# Binding a Two-Helix Site on a PspA-Family Protein

How can a small protein hold a surface that is greasy in one place and charged in the next? The target is a phage shock protein A (PspA) family protein from Deinococcus. Its site is built from two helical stretches and a short strand. One stretch offers Val199, Ala202 and Leu203, which suit greasy side chains, close to the polar Asp194, Gln195 and Ser198. The other carries Lys11 and Lys17, whose positive charges call for acidic partners, among Thr10, Leu13 and Ser14. Thr8 sits on the strand.

Target sequence: MATTERMTVTKALSELKLLDKRITKLVDDTTFVTHAIGSDPPREARSLAEFGARSKANYQGARDLMRRRAAIKAAVVQSNAGTTLEVAGRTYVVAEAIERKASVAYENRLITRLRTDLARARQEVERENERAKSRLDSQAQALLGKENARGAEYEALYKSFMDRNAPKLVDPLDAQQEVETLERDVDDFLAEVDQALSVSNALTQIDVQY

The binder is a 73-residue helical miniprotein. Its helix 1 lies along the target's 194–203 stretch, using Phe9, Val13, Glu16 and Leu17. Its helix 3 reaches the lysines through Glu36 and Asp47, and the target's Thr8 and Ala202 through Asn37.

Starting binder sequence: SKFAEFFDFITDVFKELLENPKGRQFYKENPDEFKENFLAIFDMYADEYFDEDDAEEAAEFAEDLLESFLAEL

Backbone model:
Amino acid sequence: MATTERMTVTKALSELKLLDKRITKLVDDTTFVTHAIGSDPPREARSLAEFGARSKANYQGARDLMRRRAAIKAAVVQSNAGTTLEVAGRTYVVAEAIERKASVAYENRLITRLRTDLARARQEVERENERAKSRLDSQAQALLGKENARGAEYEALYKSFMDRNAPKLVDPLDAQQEVETLERDVDDFLAEVDQALSVSNALTQIDVQY
Amino acid sequence: SKFAEFFDFITDVFKELLENPKGRQFYKENPDEFKENFLAIFDMYADEYFDEDDAEEAAEFAEDLLESFLAEL
């Protein structure tokens, strides 16, 4: 006869944690196979019959706990694949929200690379602007004389040279804005997801069959 | 502190559970199961936030904290 047990996902997760400990302890604390001389008792029991009964009972008990754990886990996985919740204004299947907790590492990697590339490129543009200005100052003094290198003639020369030769940022994505959008989305998700999952698990009932 | 962060999180979970109509119905229909469910949340996250000694200290107050939240209803 099949037995059905109804519980919340939260209770199921708590039971899985307890079952892990009980299975480990039962398996680790039981000697299942030993040796003996003739009909003398083995080291682990007062008789061969006592050892045999204990070994069989504990083996069956461990297998029963493993079967219970597998049934509970299967019900949780199935529930997570169908249950929806909202996190930071977006709807997720529970399994998707759990997966995104791990996969935000890739989103953060992209954010970091975008930020680093943008900072480096901006710095190089600034460096090249300073180099160009320094060269132009030297050339203007040589061509225009010292007094003219600071006046209207210098400004005209500067503008003409820089119109043709200015370094530029090549930023097809508008990386600053993309970073700000991605960061906000990730932060909003992470700020709410554990609370949203905890509430969803506490309010979601599952049926476990043994 | 870790204690303050933990209790803020637990308080937020409790409040959201009882702002949800399903959560209020759950408490109304099965108050003992609701309390057990909340204590399971408490225990799981205390283990995450604290070492064994601090988690035991936090757990000593779990039922009193729950009753304090319920008294505000």

Every structure here, and every gain, loss or tie, is a computed estimate, not a laboratory measurement.

## 1. E16K, L17M and N37D

On helix 1, Glu16 hydrogen-bonds to the target's Gln195 and packs against Val199, while Leu17 packs against Val199, Ala202 and Leu203. On helix 3, Asn37 hydrogen-bonds to Thr8 and to the backbone of Ala202. Is the triple mutation likely to strengthen predicted binding?

Result: No, it probably weakens it, and by a large margin. The running best remains the starting design. The variant has no reliably predicted placement on the target, so there are no new contacts to read. One possible reason is that Asp37 loses the amide with which Asn37 could serve two polar partners, but the three mutations cannot be separated.

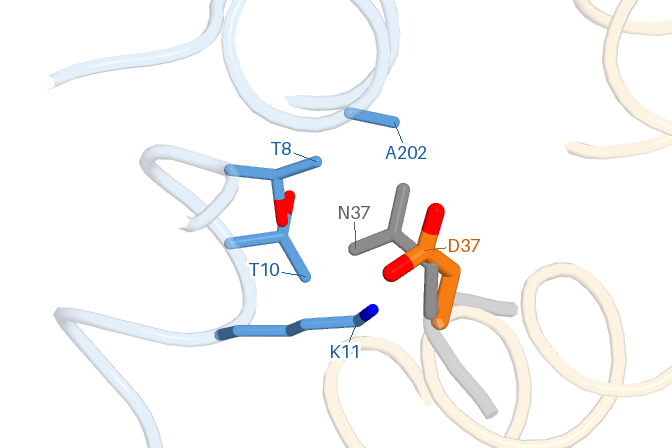
Close-up of N37D, old side chain gray and new one orange, with the target's Thr8, Thr10, Lys11 and Ala202 in blue. Only one of the repeated predictions is pictured each time, with dashes for its possible hydrogen bonds; some don't hold up in repeat predictions, and the text doesn't count them.

## 2. N37F, M44D and D47E

All three sit on helix 3. Asn37 holds the target's Thr8 and Ala202 as before, Met44 only grazes Thr10, Leu13 and Lys17, and Asp47 forms a salt bridge with Lys17. Would this variant bind the target weaker than the running best, or stronger?

Result: Weaker, most likely, and the predicted loss is large. The starting design stays the running best. Again the model gives no trustworthy docked structure. Phe37 cannot form the side-chain hydrogen bonds that Asn37 made, which may contribute; the shares of the other two mutations are unknown.

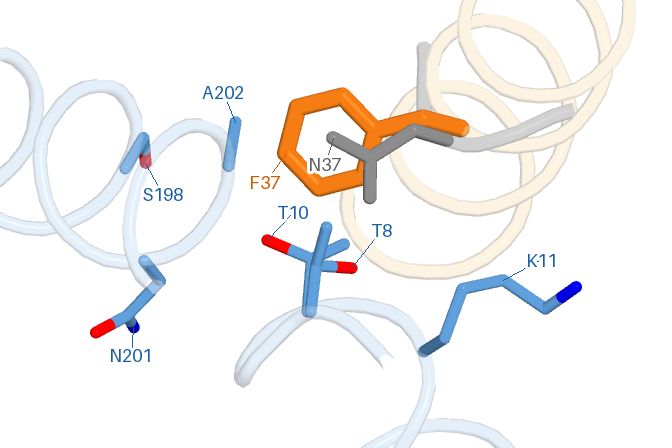
Close-up of N37F, laid onto the earlier design's pose, with the target's Thr8, Thr10, Lys11, Ser198, Asn201 and Ala202.

## 3. E16Q

Glu16, on helix 1, hydrogen-bonds to the target's Gln195 and packs against Val199. Glutamine has nearly the same size but no charge. Does E16Q weaken or strengthen predicted binding to the target?

Result: Strengthens, by a plain margin, so E16Q is carried forward. Gln16 keeps the Val199 packing but loses the hydrogen bond to Gln195. Nearby, Met44 now packs against the target's Leu13, while Leu17 loses Ala202. These contacts do not clearly explain the gain; perhaps a charge without a basic partner is simply no asset here.

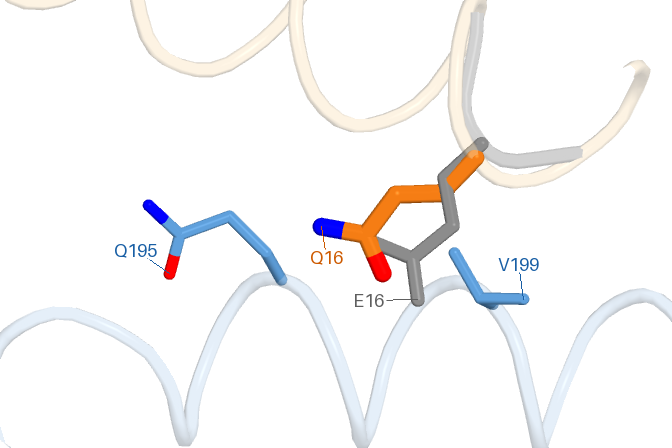
Close-up of E16Q, with the target's Gln195 and Val199.

## 4. D12N, F26L and Y45L

Asp12, on helix 1, only brushes the target's Gln195. Phe26, on helix 2, packs against Thr8. Tyr45, on helix 3, has no lasting contact in the running best. What would you expect this triple mutation to do to the predicted strength of binding, if anything?

Result: Probably weaken it, severely. The running best keeps Asp12, Phe26 and Tyr45. No dependable pose emerges, so the contacts cannot say why. Leucine is smaller than phenylalanine and not aromatic, which may cost packing at position 26, but that mutation was not tested alone.

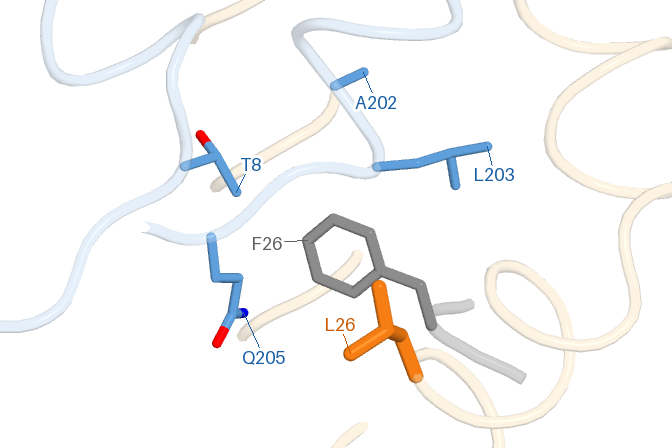
Close-up of F26L, with the target's Thr8, Ala202, Leu203 and Gln205.

## 5. F9H, F26Q and Y45N

Phe9, on helix 1, packs against the target's Asp194 and Gln195. Phe26 packs against Thr8, and Tyr45 still lacks a lasting contact. Please excuse the basic question, but what does this combination do to predicted affinity for the target?

Result: Reduces it, by a large margin, and the running best is unchanged. His9 keeps both old contacts and adds a hydrogen bond to Ser198. Gln26 lightly touches Ala202, Leu203 and Gln205, and Asn45 grazes Ser198. The added polar contacts do not rescue the variant, possibly because two greasy aromatic side chains are lost together.

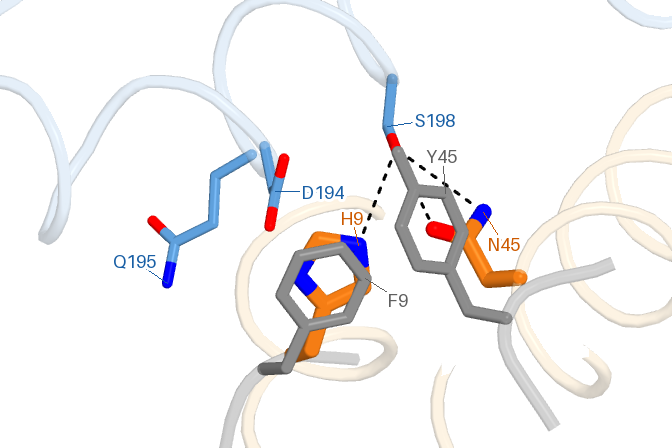
Close-up of F9H and Y45N, with the target's Asp194, Gln195 and Ser198.

## 6. M44N and Y45E

These neighbors sit on helix 3. Met44 now packs against the target's Leu13 and Ser14, and Tyr45 has no lasting contact. Could the pair boost the binder's predicted hold on the target?

Result: Yes, it likely boosts binding, by a plain margin, and both mutations are carried forward. The side chain of Asn44 hydrogen-bonds to the backbone of Thr10, its own backbone hydrogen-bonds to Lys17, and it still packs against Ser14. Glu45 hydrogen-bonds to Ser198. Polar side chains probably suit these polar surroundings better, though the pair's shares cannot be divided.

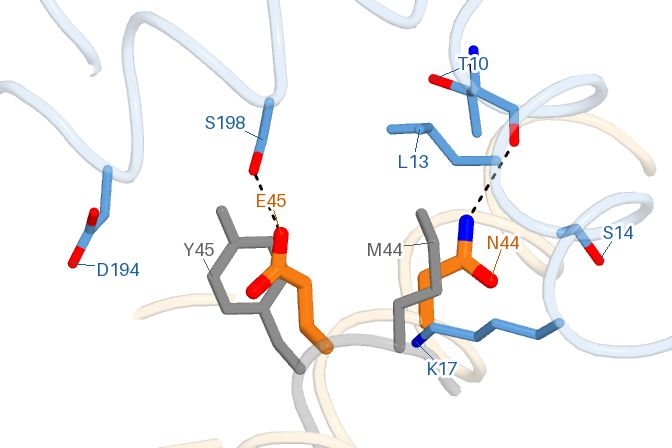
Close-up of M44N and Y45E, with the target's Thr10, Leu13, Ser14, Lys17, Asp194 and Ser198.

## 7. L17K and N44Q

Leu17, on helix 1, packs against the target's Val199 and Leu203. Asn44, on helix 3, holds the Thr10 backbone, Ser14 and Lys17. Is this double mutation likely to strengthen predicted binding?

Result: No, it probably weakens it, and heavily. Leu17 and Asn44 stay in the running best. The predicted complex is too uncertain to yield contacts. A charged lysine is a poor match for the greasy Val199 and Leu203, a likely part of the problem, but N44Q may share the blame.

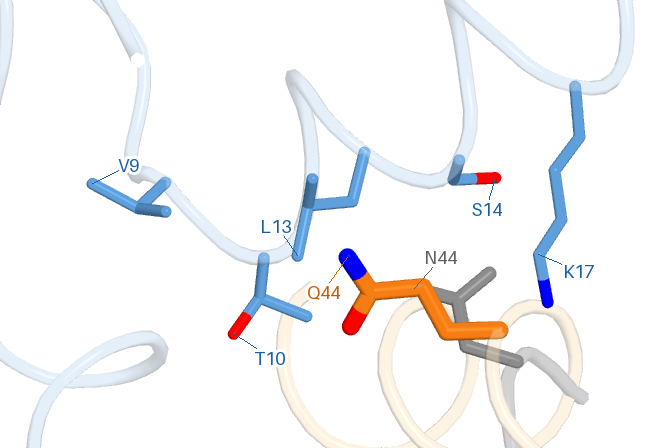
Close-up of N44Q, laid onto the earlier design's pose, with the target's Val9, Thr10, Leu13, Ser14 and Lys17.

## 8. L17A, F26L and E36H

Leu17 packs against the target's Val199 and Leu203. Phe26 now only skims Ala202 and Leu203. Glu36, on helix 3, forms a salt bridge with Lys11. Would this variant bind the target weaker than the running best, or stronger?

Result: Weaker, most likely, with a large predicted drop; the running best stands. Ala17 merely grazes its old partners, Leu26 packs against Leu203, and His36 makes no lasting contact. Glu45 also loses Ser198. Lost greasy bulk at 17 and the lost salt bridge at 36 both fit the result, but neither is isolated.

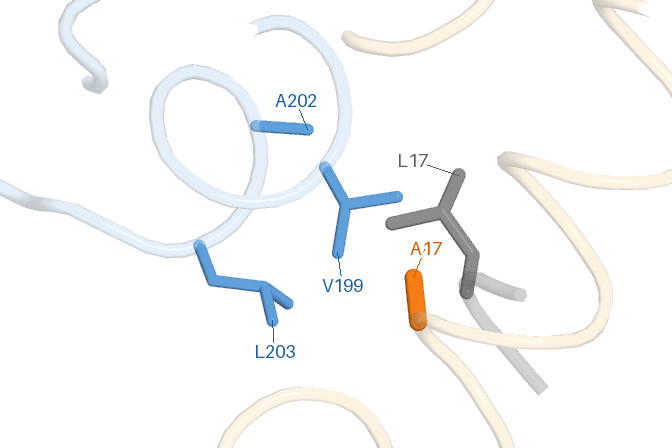
Close-up of L17A, with the target's Val199, Ala202 and Leu203.

## 9. E33R and A40V

Both residues are on helix 3 and touch the target only lightly, Glu33 at Lys11 and Ala40 at Thr10. Does the pair weaken or strengthen predicted binding to the target?

Result: Weakens, by a large margin, so neither mutation is kept. No confident complex is predicted. Arg33 would bring positive charge towards the positive Lys11, a plausible source of repulsion, though A40V could also contribute.

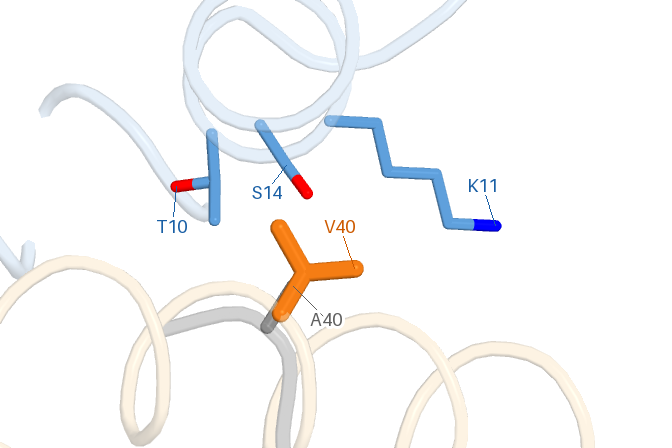
Close-up of A40V, laid onto the earlier design's pose, with the target's Thr10, Lys11 and Ser14.

## 10. Q16H, L17V and E45K

Gln16 packs against the target's Val199, Leu17 against Val199 and Leu203, and Glu45 hydrogen-bonds to Ser198. What would you expect this triple mutation to do to the predicted strength of binding, if anything?

Result: Probably weaken it, by a plain margin, leaving the running best as it was. His16 adds a hydrogen bond to Gln195, and Lys45 swaps Ser198 for a salt bridge with Asp194. Val17, however, keeps only Val199. The smaller side chain at 17 may cost more than the new polar contacts return, but the mutations came together.

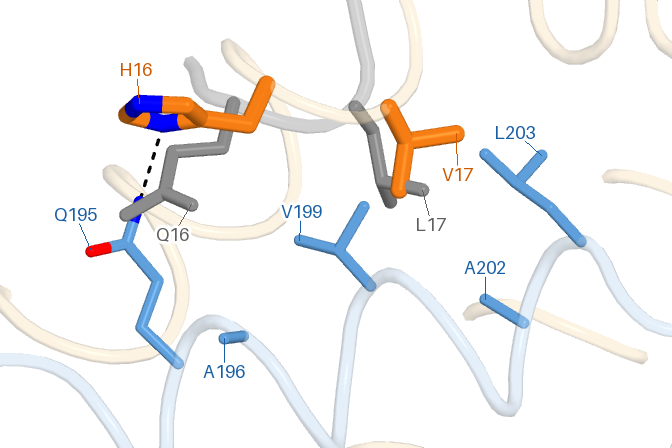
Close-up of L17V and Q16H, with the target's Gln195, Ala196, Val199, Ala202 and Leu203.

## 11. L17V, N20E and A40F

Leu17 packs against the target's Val199 and Leu203. Asn20, in the loop after helix 1, packs against Leu203, and Ala40 lightly touches Thr10. What does this combination do to predicted affinity for the target?

Result: Reduces it, by a large margin, and the running best holds. Val17 and Glu20 keep their partners, while Phe40 packs against Lys11 and Ser14. Yet Glu36 loses its salt bridge with Lys11. The bulk of Phe40 may disturb that area, an inference the combined test cannot confirm.

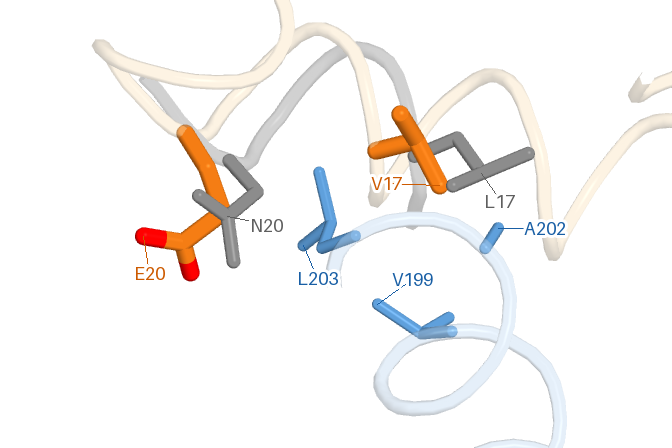
Close-up of L17V and N20E, with the target's Val199, Ala202 and Leu203.

## 12. D12G and K22Q

Asp12 now packs against the target's Gln195, and Lys22, on helix 2, barely reaches Leu203. Could this pair boost the binder's predicted hold on the target?

Result: No, binding likely stays level, and the running best keeps Asp12 and Lys22. Gly12 only brushes Gln195, and Gln22 is as marginal as Lys22 was. Gln195 gains hydrogen bonds from the backbone of Phe9 and from Gln16, which may offset the packing lost at 12.

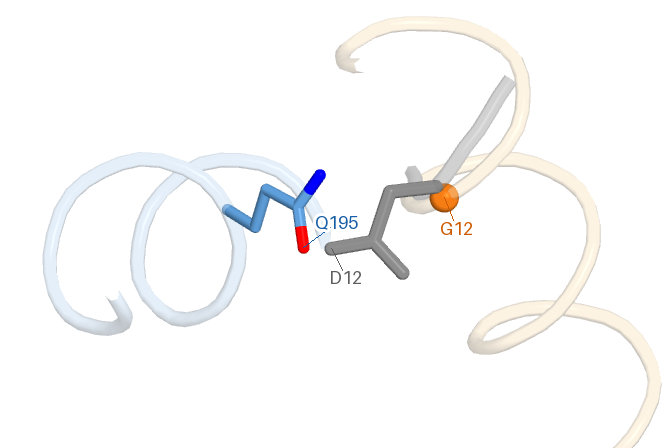
Close-up of D12G, with the target's Gln195.

## 13. D43Q

Asp43 is on helix 3 but has no lasting contact with the target. Is D43Q likely to strengthen predicted binding?

Result: No, probably neutral; Asp43 stays in the running best. Gln43 makes no lasting contact either, and the only listed change is that Gln16 loses its packing on Val199. A residue away from the target plausibly has little direct influence.

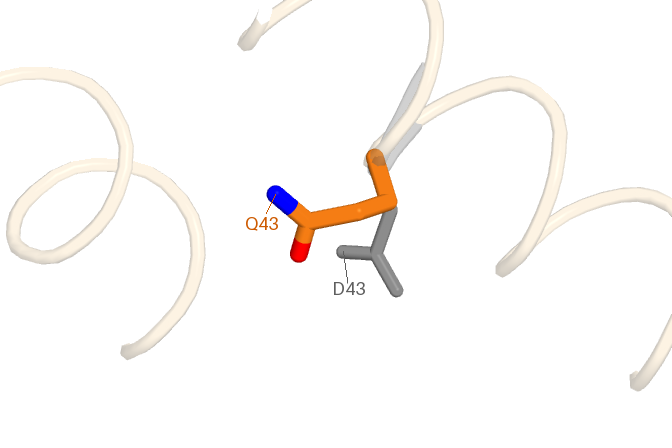
Close-up of D43Q, with no target residue close enough to be drawn.

## 14. F9Y, I41Y and N44D

Phe9 packs against the target's Asp194 and Gln195. On helix 3, Ile41 packs against Thr10 and Ala202, and Asn44 holds the Thr10 backbone, Ser14 and Lys17. Would this variant bind the target weaker than the running best, or stronger?

Result: Weaker, most likely, and far so by prediction. All three original residues remain. The model settles on no clear pose. Tyrosine is much larger than isoleucine and might crowd position 41, but any of the three could be responsible.

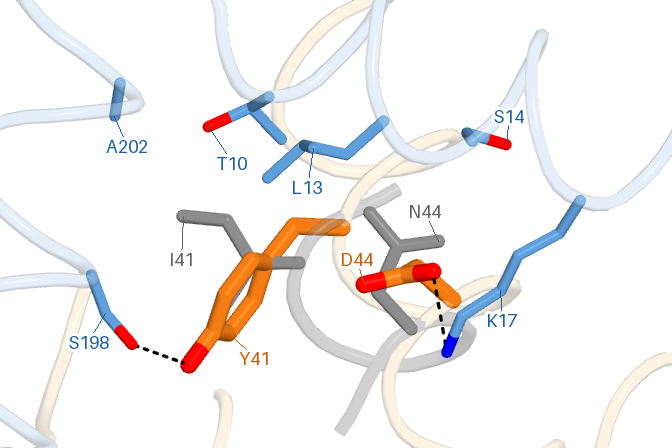
Close-up of I41Y and N44D, with the target's Thr10, Leu13, Ser14, Lys17, Ser198 and Ala202.

## 15. E33Q

Glu33, on helix 3, touches the target's Lys11 only lightly. Glutamine is similar in size but uncharged. Does E33Q weaken or strengthen predicted binding to the target?

Result: Weakens, by a surprisingly large margin for one light contact, so Glu33 stays. Gln33 has no lasting contact, Ile41 loses Thr10, and Glu45 loses Ser198, while Asn44 gains Leu13 and the Ser14 backbone. Losing a negative charge near Lys11 is the likeliest reason, though the contacts alone hardly account for the size of the drop.

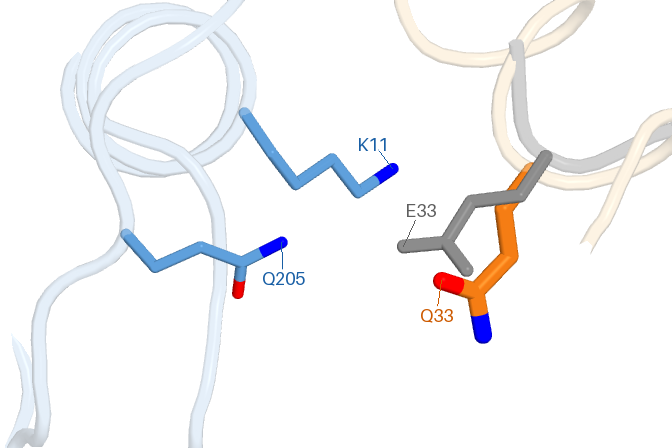
Close-up of E33Q, with the target's Lys11 and Gln205.

## 16. D12G, E33D and I41A

Asp12 packs against the target's Gln195, Glu33 lightly touches Lys11, and Ile41 packs against Thr10 and Ala202. What would you expect this triple mutation to do to the predicted strength of binding, if anything?

Result: Probably strengthen it, by a plain margin, and all three mutations are carried forward. Asp33 keeps its charge and its light touch on Lys11, while Gly12 and Ala41 touch less than before. The backbone of Phe9 and the side chain of Gln16 gain hydrogen bonds to Gln195, and Leu17 regains Ala202. Smaller side chains may let helix 1 settle more closely, but no single mutation can be credited.

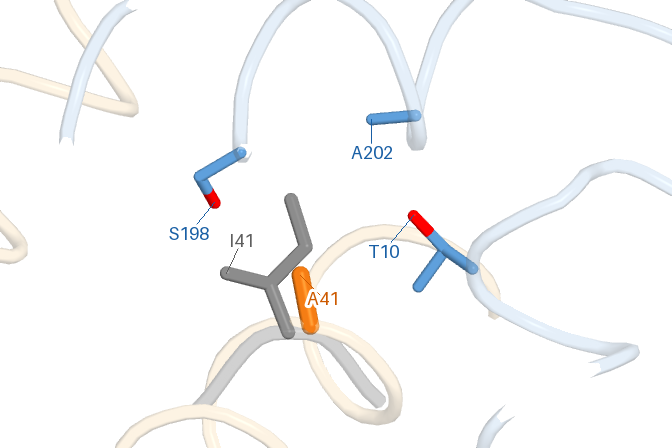
Close-up of I41A, with the target's Thr10, Ser198 and Ala202.

## What this target wants from a binder

The last variant is the overall best, predicted to bind far better than the starting design. It carries D12G, E16Q, E33D, I41A, M44N and Y45E.

Final binder sequence: SKFAEFFDFITGVFKQLLENPKGRQFYKENPDDFKENFLAAFDNEADEYFDEDDAEEAAEFAEDLLESFLAEL

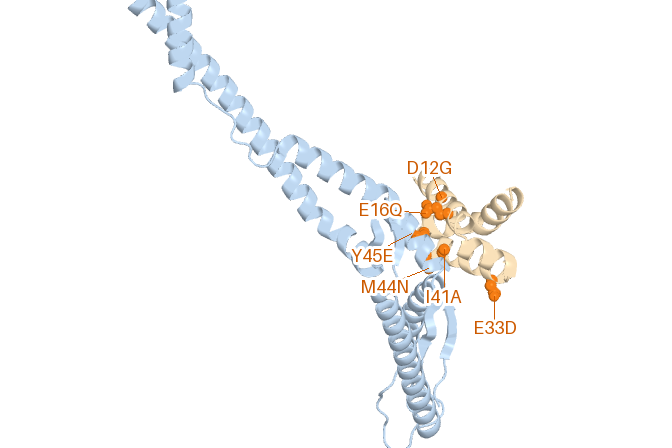
The whole final complex, target pale blue and binder pale orange, with side chains that differ from the start as orange spheres.

The predictions favor a greasy helix 1 against the target's Val199, Ala202 and Leu203. Leucine suits position 17: methionine, lysine, alanine and valine all appear only in weaker variants, though always in company. Phe9 and Phe26 are also best left alone on present evidence, with the same doubt. At position 16, neutral glutamine beats glutamate in a direct comparison.

Facing Lys11 and Lys17, the predictions favor acids. Position 33 needs negative charge: glutamine alone is costly, while aspartate is accepted within a winning trio. Glu36 and Asp47 supply salt bridges and are worth keeping. Asn37 and Asn44 suit the polar spots around Thr8, Thr10 and the Ala202 backbone; their tested replacements all fall in weaker variants, again never alone. Glutamate at 45 fits beside Ser198.

Avoid positive charge near Lys11 and, with less certainty, bulk at positions 40 and 41, where alanine serves in the best design. Positions 12 and 43 appear forgiving. Above all, a new contact is not a gain in itself: several variants add hydrogen bonds or salt bridges and are still predicted to bind worse.